# Substitutions in a minibinder against a Treponema membrane protein

The target is a putative integral membrane protein from Treponema.

Target sequence: MLKKILKWIPSIFIASCSFYLSSQEHLEHMPSFWNADKVVHFFCYSGFCFFTAFACNIKSYKKVWLPLLIISLWGISDEIHQSFVPGRSASVFDWMADTLGALLGALVYVKFVSLVSNWLKAKH

Starting minibinder: GIIERFAEIYIRPSEELRRYRRELERERDRAEDPEEREELEFDAEMIEILRRLSLAHLAFKLLLAGQGSPELIRRILRAAFAP

Folding the sequences together gives this model.
Amino acid sequence: MLKKILKWIPSIFIASCSFYLSSQEHLEHMPSFWNADKVVHFFCYSGFCFFTAFACNIKSYKKVWLPLLIISLWGISDEIHQSFVPGRSASVFDWMADTLGALLGALVYVKFVSLVSNWLKAKH
Amino acid sequence: GIIERFAEIYIRPSEELRRYRRELERERDRAEDPEEREELEFDAEMIEILRRLSLAHLAFKLLLAGQGSPELIRRILRAAFAP
Repeated sequence: MLKKILKWIPSIFIASCSFYLSSQEHLEHMPSFWNADKVVHFFCYSGFCFFTAFACNIKSYKKVWLPLLIISLWGISDEIHQSFVPGRSASVFDWMADTLGALLGALVYVKFVSLVSNWLKAKH
Repeated sequence: GIIERFAEIYIRPSEELRRYRRELERERDRAEDPEEREELEFDAEMIEILRRLSLAHLAFKLLLAGQGSPELIRRILRAAFAP
């Protein structure tokens, strides 16, 4: 149904915010000790992929590859974009953290689908 | 801040999900197949839950970032949980 496109609204707004922040030389680099920036990237992409899995209507673990692929490709394009921003450099390790975070988000979404389904069955 | 502006802009598009949920509920009421009715009910509930989660997530991010007025946060939560 054409209305299924509306499920992309949360994911599109997250992507827009992410792109805007990645274009800013100052706001994208938070001070970090150790690997805190990787942890932030990991959890941000987890949320991003969670809502992307919702948009893709994923109901099983066998389908998590689809939202993961979409978000991983987004991460590659964002790294390419960053290579043109002064003072920024592309990093395969940032992309790897983003992709691992996205995997978690997709897996959590599928578990959430199961929990809601069981909850609805219990109410009847 | 920038996150505050995105939060203000998001409230209206998120209402389109509420309209879609209502449309699915009307379709559920017309469906005769019990399996189709169950699927439509699940889809409608998932849309509503995820709409509320996206708004709550925005409010939570504003609170953690120390951005957003109490009125904006109240508007977001009202949009998430008002009937």

Every structure and outcome here is computed, not measured, with effects judged at the predicted binding interface.

## I2V, E16G and S54Q

In the binder's first helix, I2 touches target Y20 and E16 touches target L6. In the second, S54 sits against target P10 and F51. Is replacing all three a gain or a loss for predicted binding?

Seemingly a large loss. The mutant has no reliable modelled pose, so its contacts are unknown. Glycine may loosen the helix, or glutamine may crowd the space serine fills, but neither can be singled out. The starting design remains the incumbent, the best so far.

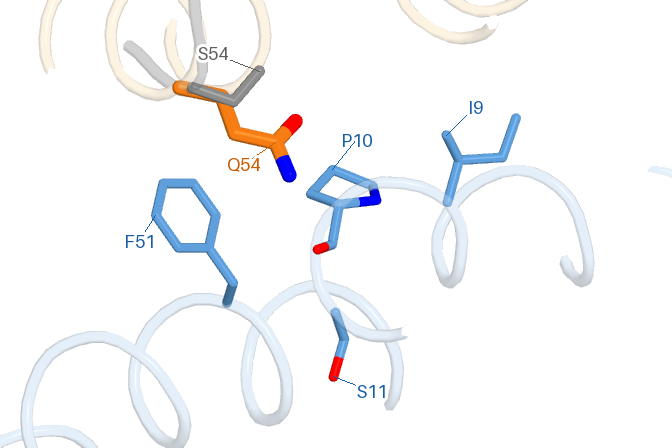
S54Q near target I9, P10, S11 and F51, with the mutant laid onto the earlier pose (old side chain gray, new orange, target residues blue). Here and below, any dashes link polar atoms that lie close in one sampled model; the text goes by what most predictions agree on, which may be fewer bonds.

## E27M, L50F and L53S

Binder E27, in helix 1, grazes target M1. In helix 2, L50 nestles among target F50, F51, F54 and F112, while L53 brushes F51 and F112. What's the likely effect of these substitutions?

Likely a large loss in binding, again without a trustworthy predicted pose. A rigid ring and a small polar side chain could both fit this aromatic patch poorly, though the substitutions are not tested apart.

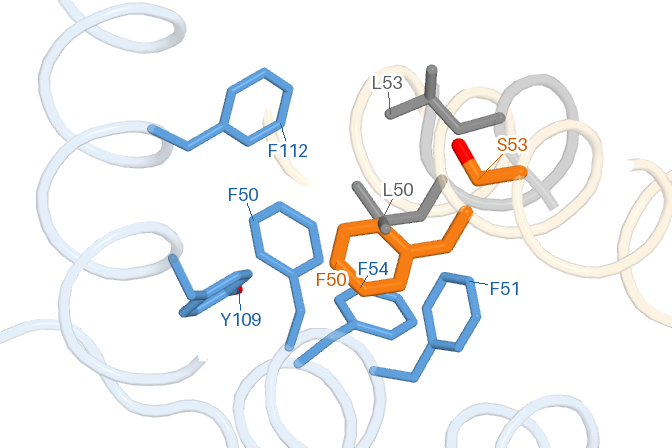
L50F and L53S beside target F50, F51, F54, Y109 and F112.

## L50M

Now binder L50 changes alone, amid the same target phenylalanines. True or false: L50M is predicted to outperform the incumbent.

True, and it takes over. Methionine keeps target F50, F51 and F54 and trades F112 for Y109. Nearby, binder M46 gives up target Y109 and gains F54 and V113. A flexible, unbranched hydrophobic chain probably settles more easily between the rings.

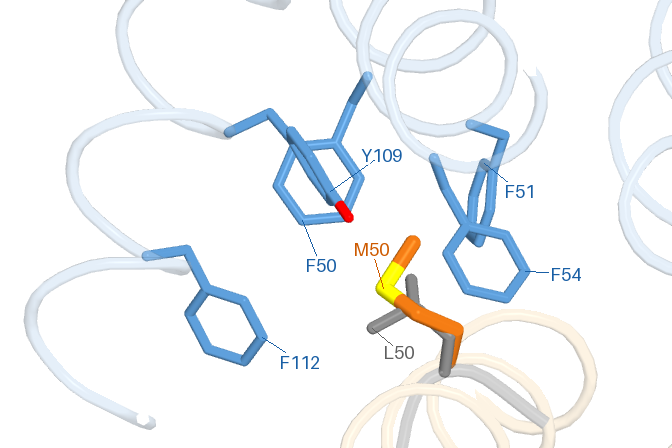
L50M among target F50, F51, F54, Y109 and F112.

## I3E

Binder I3, near the start of helix 1, leans on target L21. Would you call glutamate here a gain or a loss?

Seemingly neither in the prediction, so the incumbent stays. E3 still reaches target L21, although binder P13 loses target I9. Tolerance of a charge suggests an exposed position at the rim of the interface.

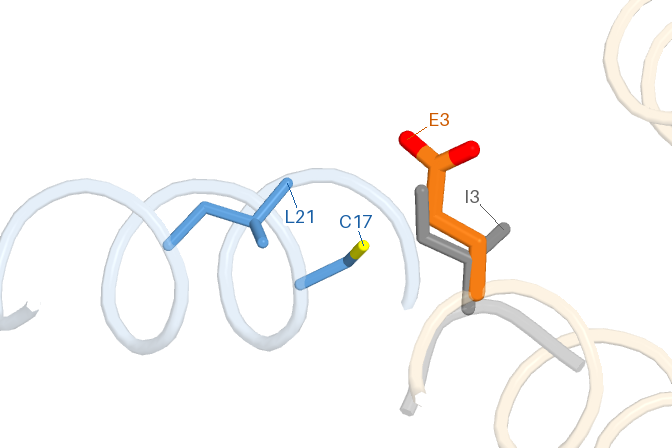
I3E with target C17 and L21.

## Y20E

Binder Y20, in helix 1, lies across target K3, K4, L6 and K7. What's the likely effect of Y20E?

Likely no real change in binding, and it is not kept. Glutamate retains target K3 and L6, while target K59 loses both its contact with binder F42 and its salt bridge to binder D43. A negative charge near lysines may offset the lost packing.

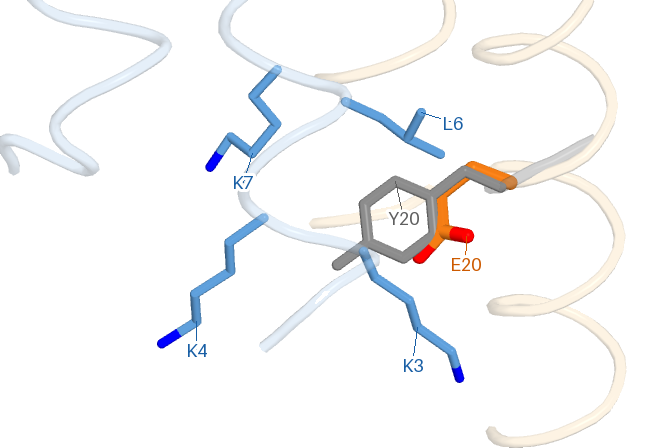
Y20E beside target K3, K4, L6 and K7.

## Y10W

Binder Y10, also in helix 1, meets target I9, P10 and F13. True or false: tryptophan here would beat the incumbent in predicted binding.

False, it would underperform. W10 keeps target F13 but moves toward I12 and S16, and binder F6 loses target S16 and C17. New contacts elsewhere, including binder L17 with target I9, do not make up the difference. The bigger ring may disturb how the helix sits.

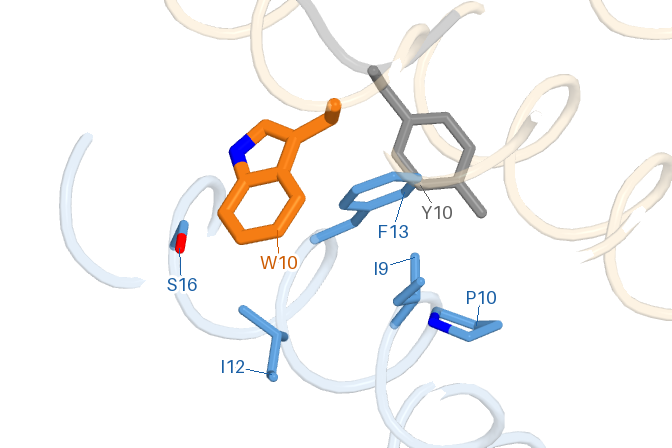
Y10W with target I9, P10, I12, F13 and S16.

## L53M

In the incumbent, binder L53 rests against target F50, F51 and F112. Is methionine at this helix 2 position a gain or a loss?

Seemingly a loss in modelled binding, so leucine stays. M53 holds target F50 and F112 but lets go of F51. Leucine's branched shape probably fills this spot better, even though methionine helps just one turn away.

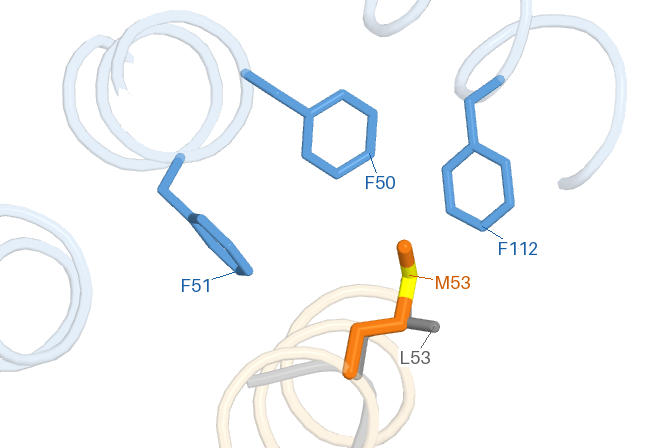
L53M against target F50, F51 and F112.

## I2V

Binder I2 touches target Y20 from the tip of helix 1. What's the likely effect of I2V on its own?

Likely no real change in binding, and the incumbent stands. Valine makes the same contact, so the extra carbon seems dispensable. This points toward E16G, S54Q or the combination as the trouble in the first mutant.

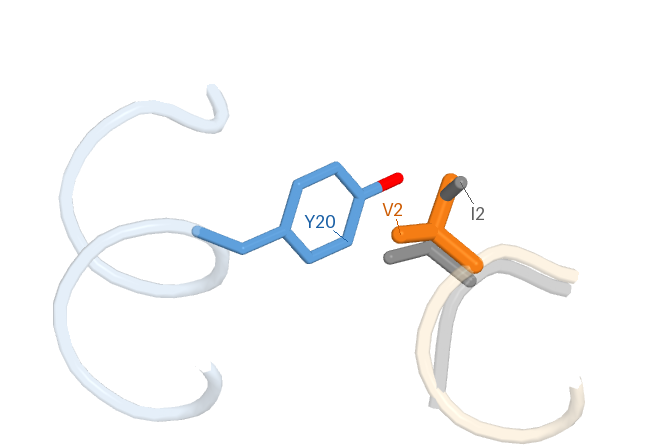
I2V next to target Y20.

## E16F and M50V

Binder E16 touches target L6, and binder M50 contacts target F50, F51, F54 and Y109. True or false: this double mutant is predicted to outperform the incumbent.

False, the two would tie, and neither substitution is kept. F16 adds target I9, while the shorter V50 reaches only F51 and F54. Binder M46 swaps target F54 and F112 for Y109. A gain on one helix may cancel a loss on the other, or both changes may matter little.

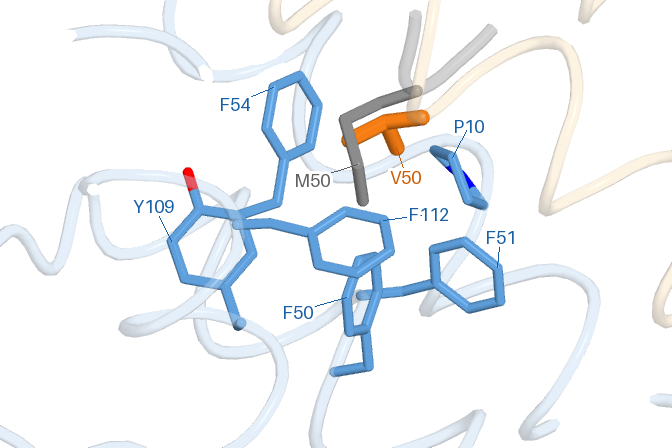
M50V with target P10, F50, F51, F54, Y109 and F112.

## P13A

Binder P13 sits within helix 1, against target I9. Do you expect alanine to be a gain or a loss?

Seemingly a gain in predicted binding, making this the new incumbent. A13 touches both I9 and F13 of the target. On helix 2, binder H57, L58 and A65 pick up target F51, C17 and L21, respectively. Proline lacks the backbone NH that a helix uses for hydrogen bonding, so replacing it may let both helices seat better.

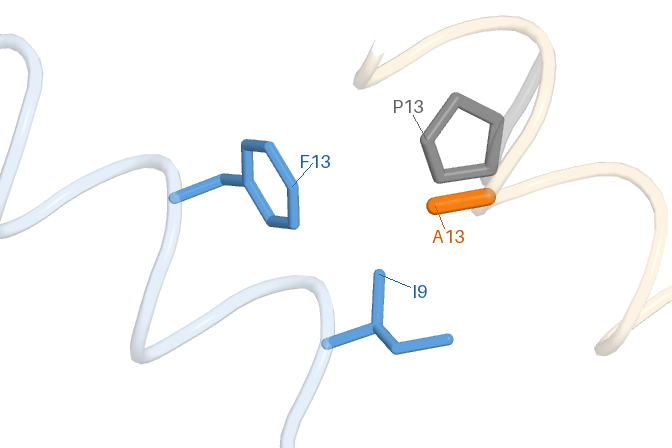
P13A beside target I9 and F13.

## Y10F and K61M

Binder Y10 contacts target I9, P10 and F13. Binder K61, in helix 2, lies along target C17 and L21 and hydrogen-bonds to S18. What's the likely effect of changing both?

Likely a gain in binding, and both are carried forward. F10 keeps only target F13, while M61 spreads across I14, C17, S18, F43 and C44. Binder H57 also gains target F43, though the salt bridge from binder D43 to target K59 disappears. An uncharged chain plausibly suits this largely nonpolar patch better than lysine, but the credit belongs to the pair.

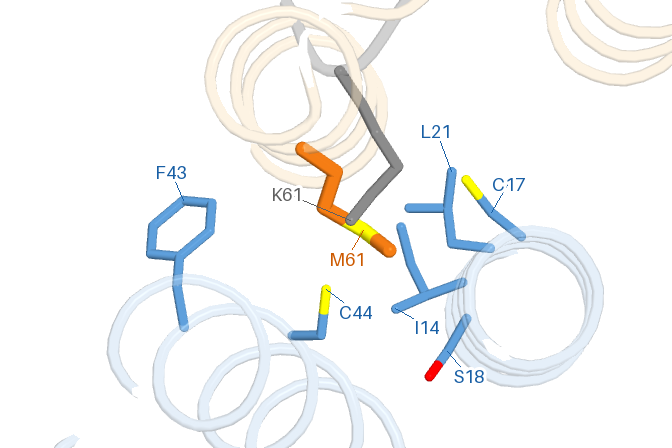
K61M with target I14, C17, S18, L21, F43 and C44.

## I9A

Binder I9, in helix 1, is another neighbor of target F13. True or false: I9A would surpass the incumbent in modelled binding.

False, the two would tie, so isoleucine remains. Alanine still touches target F13. With binder F6, F10 and A13 also around that ring, bulk at position 9 appears unnecessary.

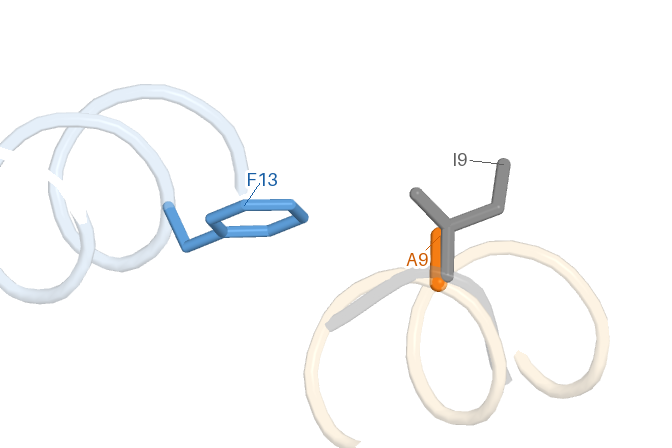
I9A against target F13.

## Y20E, I49M and F60G

Binder Y20 now touches target K3 and L6. In helix 2, I49 meets target F112 and V116, and F60 meets target F43. Is this trio a gain or a loss?

Seemingly a gain in predicted binding, and it becomes the incumbent. E20 keeps target K3 and L6, adds L2 and hydrogen-bonds to the K3 backbone. M49 has the same partners as isoleucine, and G60 only skims target F43. The hydrogen bond may help, but Y20E alone made no difference in an earlier background, so the source of the gain is unresolved.

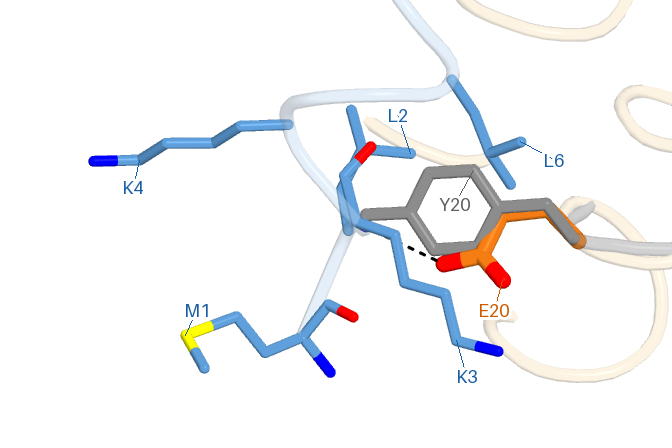
Y20E near target M1, L2, K3, K4 and L6.

## F6Y

Binder F6, in helix 1, covers target F13, S16 and C17. What's the likely effect of adding a hydroxyl with F6Y?

Likely no real change in binding, and it is not adopted. Tyrosine stays against target F13 and C17, and forms hydrogen bonds with S16 and the F13 backbone. Those bonds may only repay the cost of pulling the hydroxyl out of water.

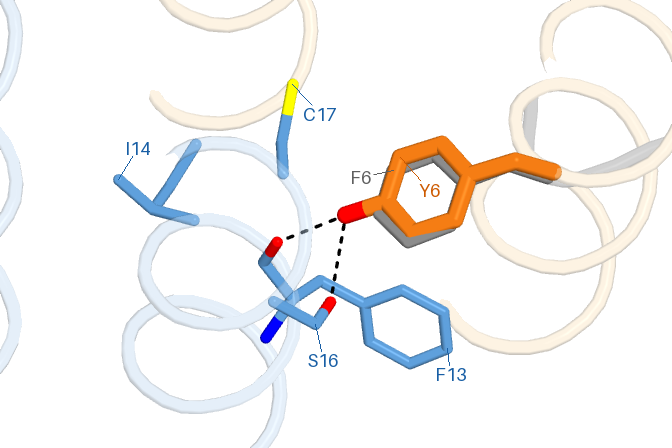
F6Y with target F13, I14, S16 and C17.

## F6L

Here the same binder ring, touching target F13, S16 and C17, gives way to leucine. True or false: F6L is expected to bind better than the incumbent.

False, it is another tie, and F6 stays. Leucine leaves those partners for target Y20. The contacts don't explain why that costs nothing, but the position appears to accept several hydrophobic shapes.

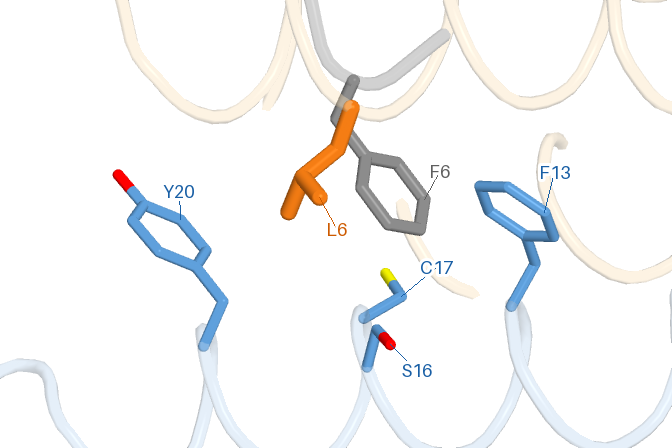
F6L near target F13, S16, C17 and Y20.

## L40M

Binder L40, early in helix 2, makes only glancing contact with target M1. Would you call L40M a gain or a loss?

Seemingly a wash in the prediction, leaving the incumbent in place. Methionine finds no lasting partner on the target, probably because this position lies outside the main interface.

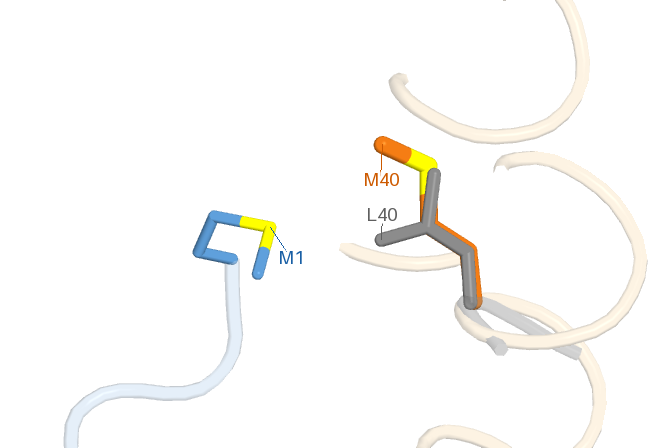
L40M and target M1.

## F42Y

Binder F42, in helix 2, lies against target V113, V116, S117 and L120. What's the likely effect of F42Y?

Likely no real change in binding, so phenylalanine is retained. Tyrosine keeps target V116 and L120 but loses V113 and S117. The remaining ring contacts appear to suffice, and the hydroxyl finds no hydrogen-bond partner on the target.

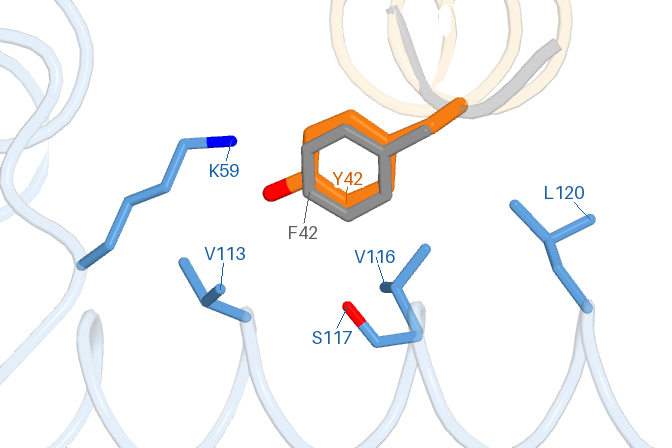
F42Y with target K59, V113, V116, S117 and L120.

## The best design overall

The best design carries Y10F, P13A, Y20E, I49M, L50M, F60G and K61M. It is predicted to bind far better than the start, with a confidently modelled interface.

Its sequence: GIIERFAEIFIRASEELRRERRELERERDRAEDPEEREELEFDAEMIEMMRRLSLAHLAGMLLLAGQGSPELIRRILRAAFAP

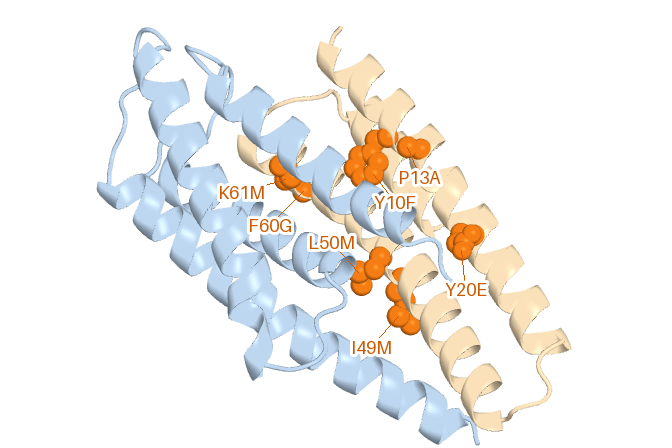
The whole final complex, with the target pale blue, the binder pale orange and side chains that differ from the start as orange spheres.

## What this target wants

The predictions favor a mostly hydrophobic face spread over two helices. On helix 2, binder M46, M49, M50 and L53 together cover target F50, F51, F54, Y109, F112 and V116. Flexible methionine is preferred to leucine at 50, and branched leucine to methionine at 53. An aromatic ring at 42 extends this face to target L120. In the other direction, small S54 meets target P10 and F51, while H57 and M61 engage the patch around target I14 and F43. Methionine at 61 is favored, at least when paired with F10.

On helix 1, binder F6, I9, F10 and A13 surround target F13. The models favor alanine over proline at 13 and a single ring at 10. Farther along, binder L17 meets target L6, I9 and P10, and glutamates at 20 and 27 hydrogen-bond to the backbone of target K3 and M1. Binder positions 2, 3, 6, 9 and 40 tolerate the single substitutions tried, with no predicted benefit.

The predictions argue against tryptophan at 10, methionine at 53, and the combinations I2V/E16G/S54Q and E27M/L50F/L53S. They also caution against assuming that a new hydrogen bond will help: here, the fit of nonpolar side chains appears to matter more.